# Mutating a nanobody against a DUF6083 protein

The surface that the nanobody covered on the DUF6083 domain-containing protein from Streptomyces venezuelae had two parts: a helical face bearing a tryptophan among charged side chains, and a neighbouring stretch of proline-containing loops with a short helical turn.

Target sequence: MASVDGKDLWRTGQDESHPDTCPKCRLPWEPVPTDDHDWIMLEPDFSSPAHTVPPRQRWYLRQGWAVQDDSCPKPGQQCRIPHALACPDQELPDLWRWLTALRKDNLRKAQRLF

Starting nanobody: QVQLVESGGGLVQPGRSLRLSCAASGYTFSNPFMAWYRQAPGKQRELVASILNSGSTDYADSVKGRFTISRDNGKNTVYLQMNSLKPEDTAVYYCNVNEDLYWGQGTQVTVSS

The two are predicted to dock like this:
């Protein structure tokens, strides 16, 4: 019996504290509170046309809160993305050219930290 | 309303240079990824060069060392400097933002003696 509804531990920020950097790649990330008393770690200074982002990965900032919206995006509407999509130390398939470019750029930045 | 306007194409001899421009409007934020594509007759559209808001660039192998992509950080405008042009560079050139659905009409580049 596998249940995913009793534990929300896969979300970042389960405790009240959050680090200033990604624990995997060590790059700065942007912690933003969500309306369910949790945190999402967004990719800093990056927005994408919302339709180019999978619906469950679309984040919008509203008065200091990060919210998701599964409605169809309007033309030209932009959203934020989780840092995890852009983290060079996450194993993800090569989905889109813009995401691949962002992850490569982050890899270069992370290599300069070491 | 989203709009992409490419310009700067023309007919040139092999070995010459052209500079393309693209103005993107209707996006509410600075666009983090801009790219140039090209489509020759009977071929699929292919990526030529891309640039992130950070200034990081990438190029197709066929143009590396000859083409340079750049952007104006104060505008949603991207440029393509094309040096040492060859007949195989003949195509309609398009710019695009982040692989969004919107495309402009493109600008024709023809390289012929």
């Amino acid at each position: 019996m596998a249940s995913v509804d009793g534990k929300d531990l896969w979300r970042t920020g389960q405790d009240e504290s959050h680090p200033d950097t990604c624990p995997k790649c060590r790059l700065p990330w942007e912690p933003v509170p969500t309306d369910d008393h949790d945190w999402i770690m967004l990719e800093p200074d990056f927005s994408s046309p919302a339709h180019t982002v999978p619906p469950r990965q679309r984040w919008y900032l509203r008065q200091g809160w990060a919210v998701q919206d599964d409605s169809c995006p309007k033309p030209g509407q932009q959203c934020r993305i989780p840092h995890a999509l852009a983290c060079p130390d996450q194993e993800l398939p090569d989905l889109w050219r813009w995401l691949t470019a962002l992850r490569k750029d982050n890899l270069r930045k992370a290599q300069r930290l070491f | 309303q989203v709009q992409l306007v490419e310009s700067g194409g023309g007919l040139v001899q092999p070995g010459r240079s052209l500079r393309l421009s693209c103005a993107a409007s209707g996006y509410t934020f600075s666009n983090p990824f801009m790219a140039w594509y090209r489509q020759a007759p009977g071929k699929q559209r292919e990526l030529v060069a891309s640039i992130l808001n950070s200034g990081s660039t990438d190029y197709a192998d066929s143009v590396k060392g000859r083409f340079t992509i750049s952007r104006d950080n104060g505008k949603n405008t991207v440029y393509l400097q094309m040096n040492s042009l060859k007949p195989e560079d003949t195509a309609v050139y398009y710019c695009n933002v982040n692989e969004d659905l919107y495309w402009g009409q493109g600008t024709q580049v023809t390289v012929s003696s």

The structures and binding effects described here may look convincing, but all were computed and none measured. Residues are numbered sequentially along each chain, without an antibody numbering scheme.

At the start, the binder's CDR2 reached target D105, while CDR1 and CDR3 lay against target P49, R97 and W98. Each candidate was made from the running best and compared with it. All mutations are in the binder.

## S54N + S56R

Predicted affinity fell sharply with S54N + S56R. Both CDR2 serines had hydrogen-bonded to target D105, and the candidate had no reliable pose. Small hydroxyls may suit that aspartate better than longer groups, especially an arginine near target K104 and R108, but neither mutation was tested alone.

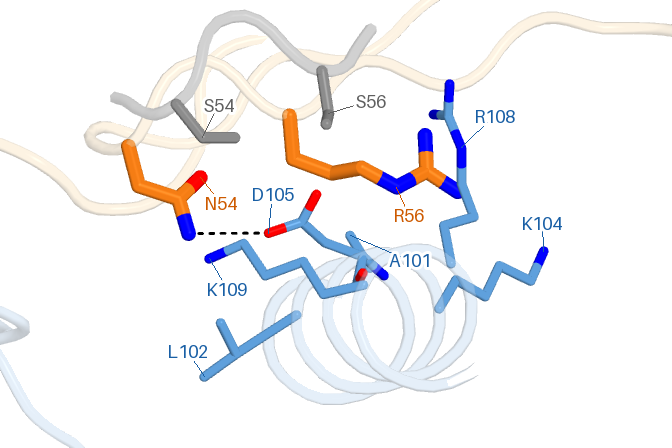
S54N + S56R near target K104, D105 and R108, with old side chains gray, new ones orange and target residues blue. In every panel, a dashed line is a polar contact in that particular model; some don't hold up in repeat predictions, and the text doesn't count them.

## N98K

N98K was far less likely to bind, by the model. In CDR3, the asparagine had hydrogen-bonded to target S48 and rested against P49 and W98. The lysine variant could not be placed with confidence, perhaps because a charge is costly in this partly nonpolar niche.

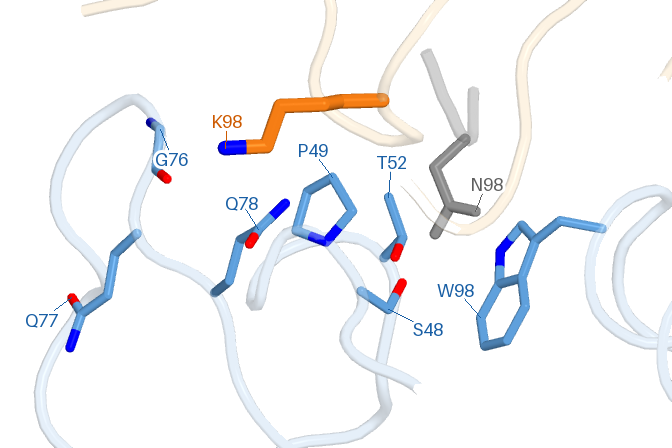
N98K laid onto the earlier pose, near target S48, P49 and W98.

## F29L + E99Q

The calculation strongly disfavored F29L + E99Q. Binder F29 in CDR1 had leaned on target Q78, while E99 in CDR3 lay against target R97 and W98 and hydrogen-bonded to the R97 backbone. No dependable pose emerged. Removing a negative charge beside an arginine is a plausible cause, though the lost ring could also have mattered.

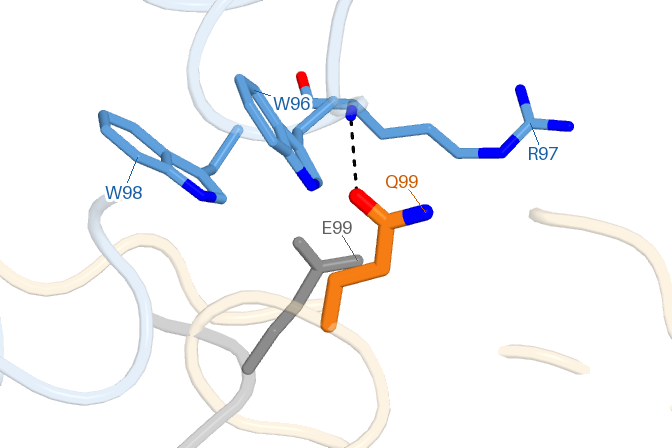
E99Q beside target W96, R97 and W98.

## N98Y

With N98Y, the modelled interaction got much weaker and the pose became uncertain. Tyrosine can hydrogen-bond, but its rigid ring was probably too bulky for the asparagine's place among target S48, P49 and W98.

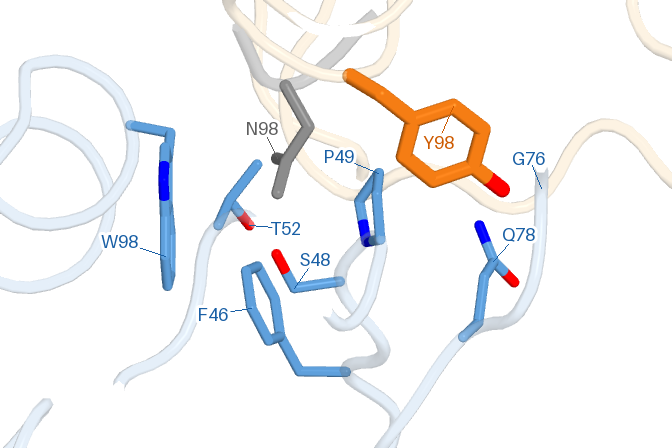
N98Y superimposed on the earlier pose, near target S48, P49 and W98.

## L101Q

L101Q was superior by the score and became the running best. The CDR3 leucine had packed against target H51, whereas glutamine only grazed it. Reduced contact does not explain the gain, although a polar side chain may suit this edge of the interface.

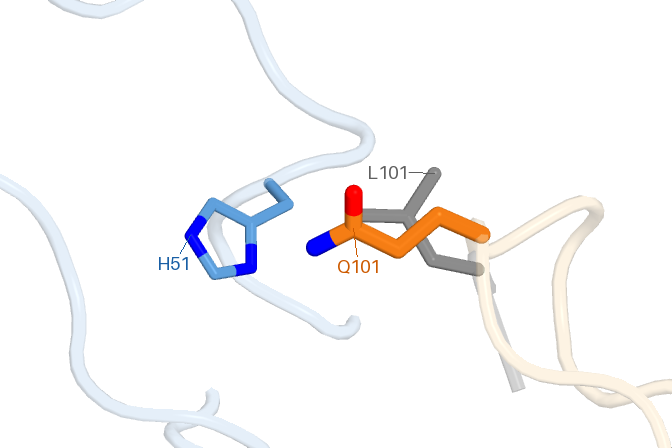
L101Q next to target H51.

## N31Q + N98Y

N31Q + N98Y was much inferior by the score. Binder N31 in CDR1 had hydrogen-bonded to target Q78, and binder N98 by now reached target T52 as well as S48. The model found no convincing pose. N98Y had already been damaging alone, so little could be learned about N31Q.

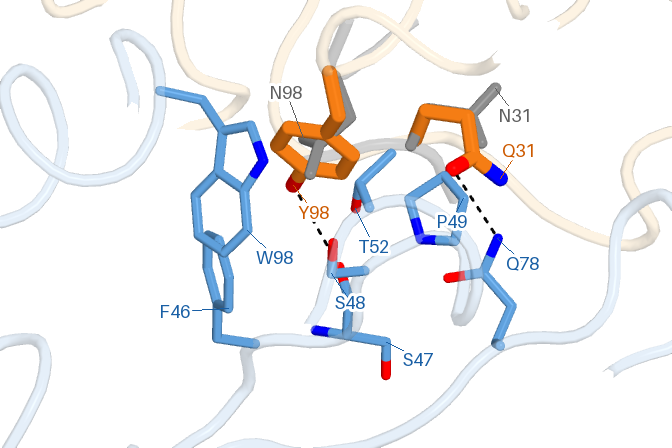
N31Q + N98Y around target S48, T52, Q78 and W98.

## Y27D

Y27D brought a steep drop in predicted affinity. The CDR1 tyrosine had covered target P49 and G76, and without it the binder had no trustworthy placement. Proline and glycine offer surfaces that an aromatic ring can lie against, which a short, charged aspartate presumably could not use.

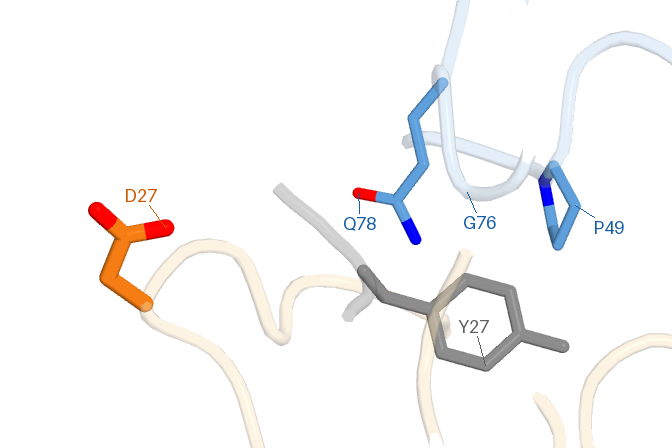
Y27D overlaid on the earlier pose, near target P49, G76 and Q78.

## G26L + E99G

G26L + E99G made binding far less likely, by the model. Binder G26 in CDR1 had only brushed target P75 and G76, whereas E99 had packed against target R97 and W98 and hydrogen-bonded to their backbone. The new pose was unreliable. Losing the glutamate seemed the likelier cause, but the pair could not be separated.

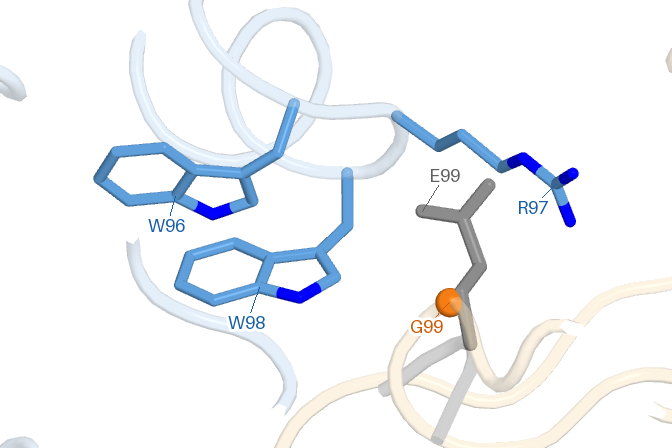
E99G alongside target W96, R97 and W98.

## F33W

The modelled interaction got much stronger with F33W, which joined L101Q in the running best. In CDR1, phenylalanine had touched target R97, W98 and A101, and tryptophan kept R97 and W98. Elsewhere, binder E99 gained contact with target W96, and binder N98 lost its hydrogen bond to target S48. These shifts hardly explain so large a gain, but the broader indole may have covered the arginine and tryptophan more fully.

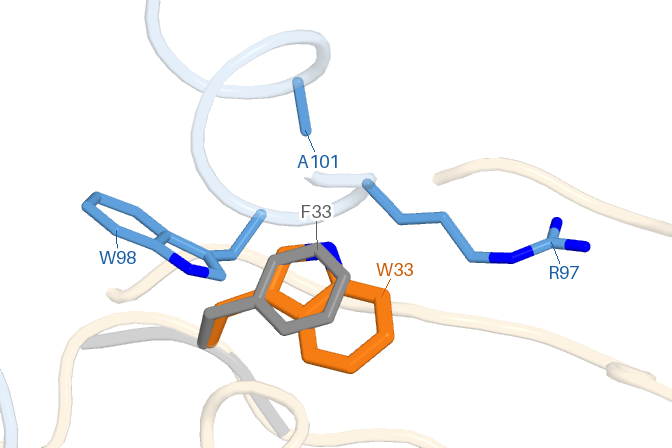
F33W against target R97, W98 and A101.

## P32S + N98Q

The calculation favored P32S + N98Q, and both were carried forward. In CDR1, serine replaced the proline's packing against target F46 and S47 with a hydrogen bond to the S47 backbone. Binder Q98 kept the asparagine's contacts with target P49, T52 and W98, reached F46, and restored the hydrogen bond to S48. A slightly longer, still neutral amide apparently fitted where lysine and tyrosine had not.

Binder E99 also traded its packing and backbone hydrogen bond for a salt bridge with target R97, while binder N31 reached target D45 and W33 reached target A101. Neither mutation could be credited alone.

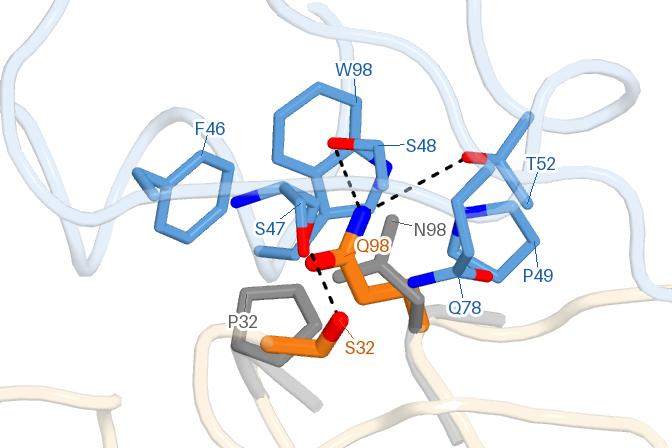
P32S + N98Q near target F46, S47, S48, T52 and W98.

## E99I

Predicted affinity fell a long way with E99I. The salt bridge to target R97 disappeared, and isoleucine lay against target H51 and T52 instead. The binder also lost contacts from V2 to target P75, W33 to A101, and S56 to R108. This single mutation suggested that the glutamate helped position the whole binder, in keeping with the results for the pairs containing E99Q and E99G.

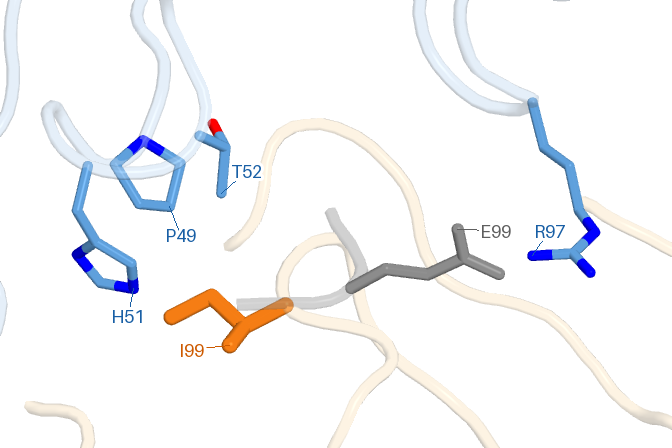
E99I among target P49, H51, T52 and R97.

## L52S + D100S

L52S + D100S was heavily disfavored by the calculation. The CDR2 leucine had packed against target A101, L102 and D105, but serine offered only a hydrogen bond to D105. In CDR3, D100 had rested on target P49 and T52, while its replacement scarcely reached T52. A new contact between binder Y102 and target H51 evidently did not make up for the packing lost at both sites.

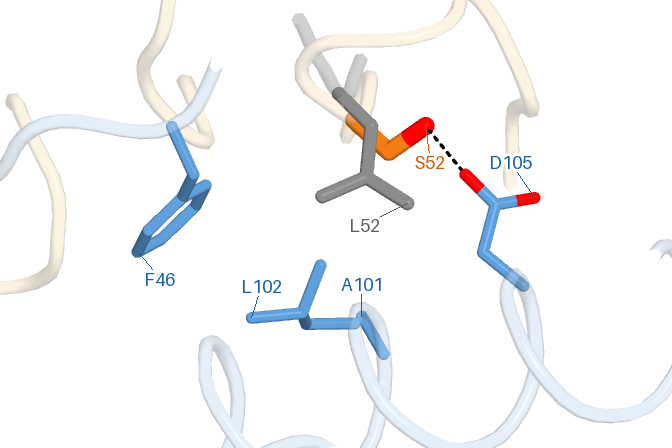
L52S near target A101, L102 and D105.

## W33F

Reverting with W33F weakened the modelled interaction. Phenylalanine still touched target W98 and A101 but no longer R97. This supported the idea that the larger ring spans the helical face better, and tryptophan stayed.

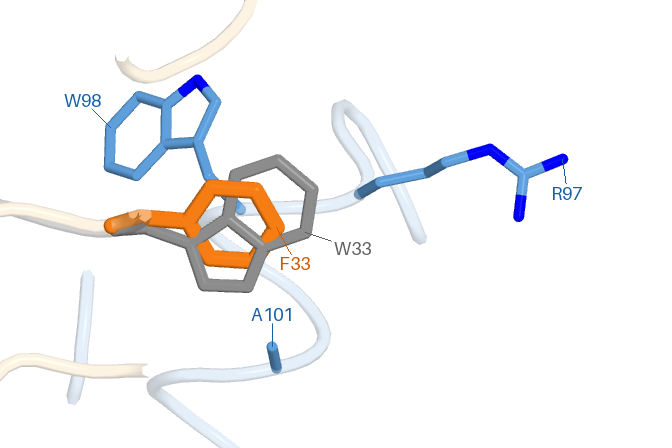
W33F facing target R97, W98 and A101.

## L52E + S54K

L52E + S54K proved far inferior by the score. Binder L52 had covered target A101, L102 and D105, and S54 had hydrogen-bonded to D105. No credible pose remained. Glutamate would bring charge to a nonpolar patch beside an aspartate, and lysine might be repelled by target K109, so either could have contributed.

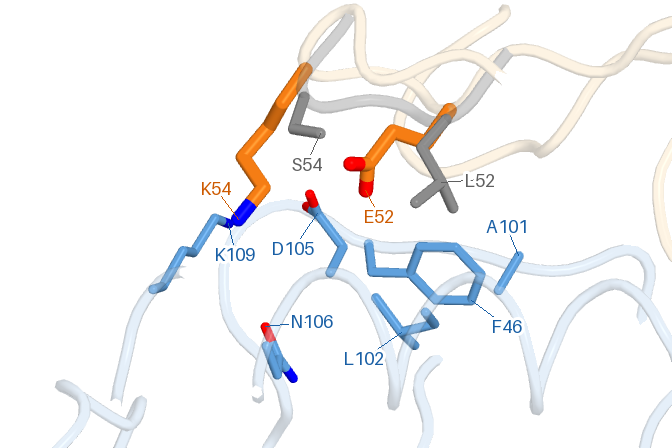
L52E + S54K laid onto the earlier pose, near target A101, L102, D105 and K109.

## T28S + D58W

By the model, T28S + D58W was much less likely to bind. Binder T28 in CDR1 had hydrogen-bonded to target Q78 through its backbone, which serine could also do, and D58 in CDR2 had only skimmed target K104. These contacts do not explain why the pose became uncertain, though adding bulk and removing an acid near the lysine may have hurt.

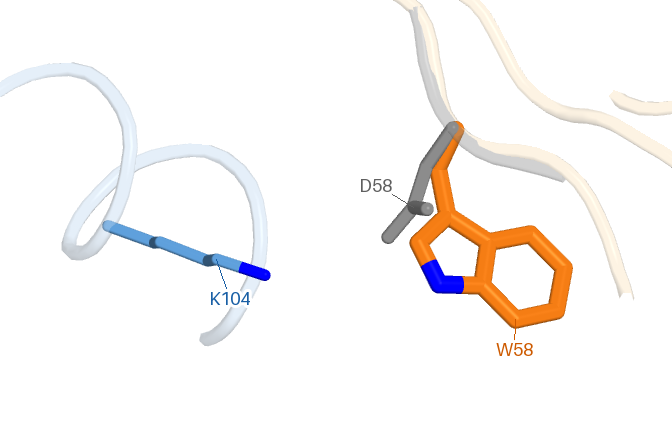
D58W superimposed on the earlier pose, near target K104.

## T28K

Predicted affinity was essentially unchanged by T28K, which was not kept. The backbone hydrogen bond to target Q78 gave way to a glancing contact, suggesting that this bond contributed little.

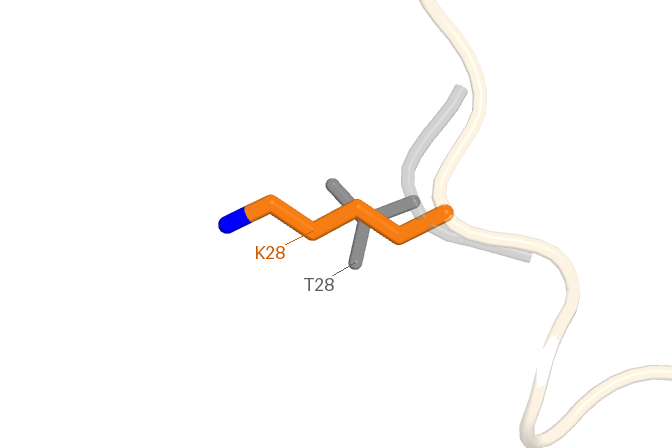
T28K, with no target residue close enough to be drawn.

## G26H + F29Q

G26H + F29Q left the modelled interaction about as strong, and the running best stood. Like glycine, binder H26 only brushed target P75 and G76. Binder F29 had hardly reached target Q78, whereas Q29 packed against S47 and Q78 and made a backbone hydrogen bond to Q78. Extra contacts at this rim brought no evident net benefit.

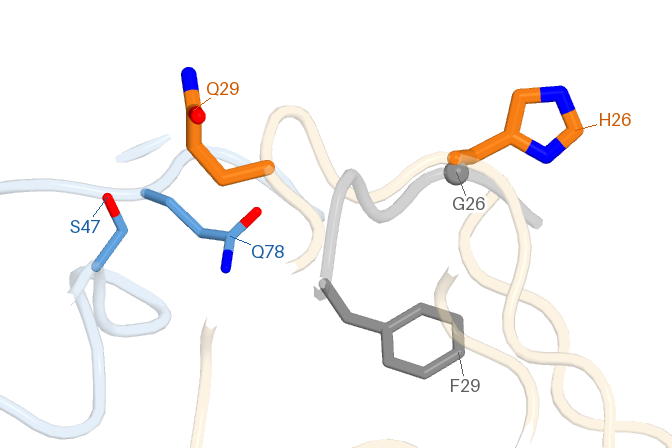
G26H + F29Q near target S47 and Q78, with the old binder laid onto the new pose.

## The final design

The best design overall carried P32S + F33W + N98Q + L101Q. It had a confidently modelled interface and was far more likely to bind than the start, by the model.

Final sequence: QVQLVESGGGLVQPGRSLRLSCAASGYTFSNSWMAWYRQAPGKQRELVASILNSGSTDYADSVKGRFTISRDNGKNTVYLQMNSLKPEDTAVYYCNVQEDQYWGQGTQVTVSS

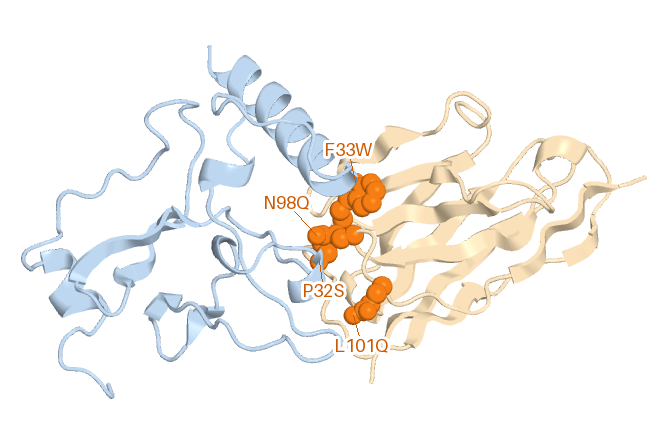
The final complex, with the target pale blue, the binder pale orange and the side chains that differ from the start as orange spheres.

## What this target wants from a binder

On the helical face, the predictions favor tryptophan at binder position 33 over target R97, W98 and A101, and glutamate at 99 to pair with R97. They also support leucine at 52 against target A101 and L102, and serines at 54 and 56 for D105, although those positions were changed only in pairs.

On the loop side, they favor tyrosine at binder position 27 over target P49 and G76, and a neutral amide at 98 reaching S48 and T52, best as glutamine together with serine at 32. Glutamine is preferred to leucine at 101, while 26, 28 and 29 appear more tolerant.

The calculations argue against lysine or tyrosine at binder position 98, aspartate at 27, losing the acid at 99, and long or charged replacements in CDR2 around target D105.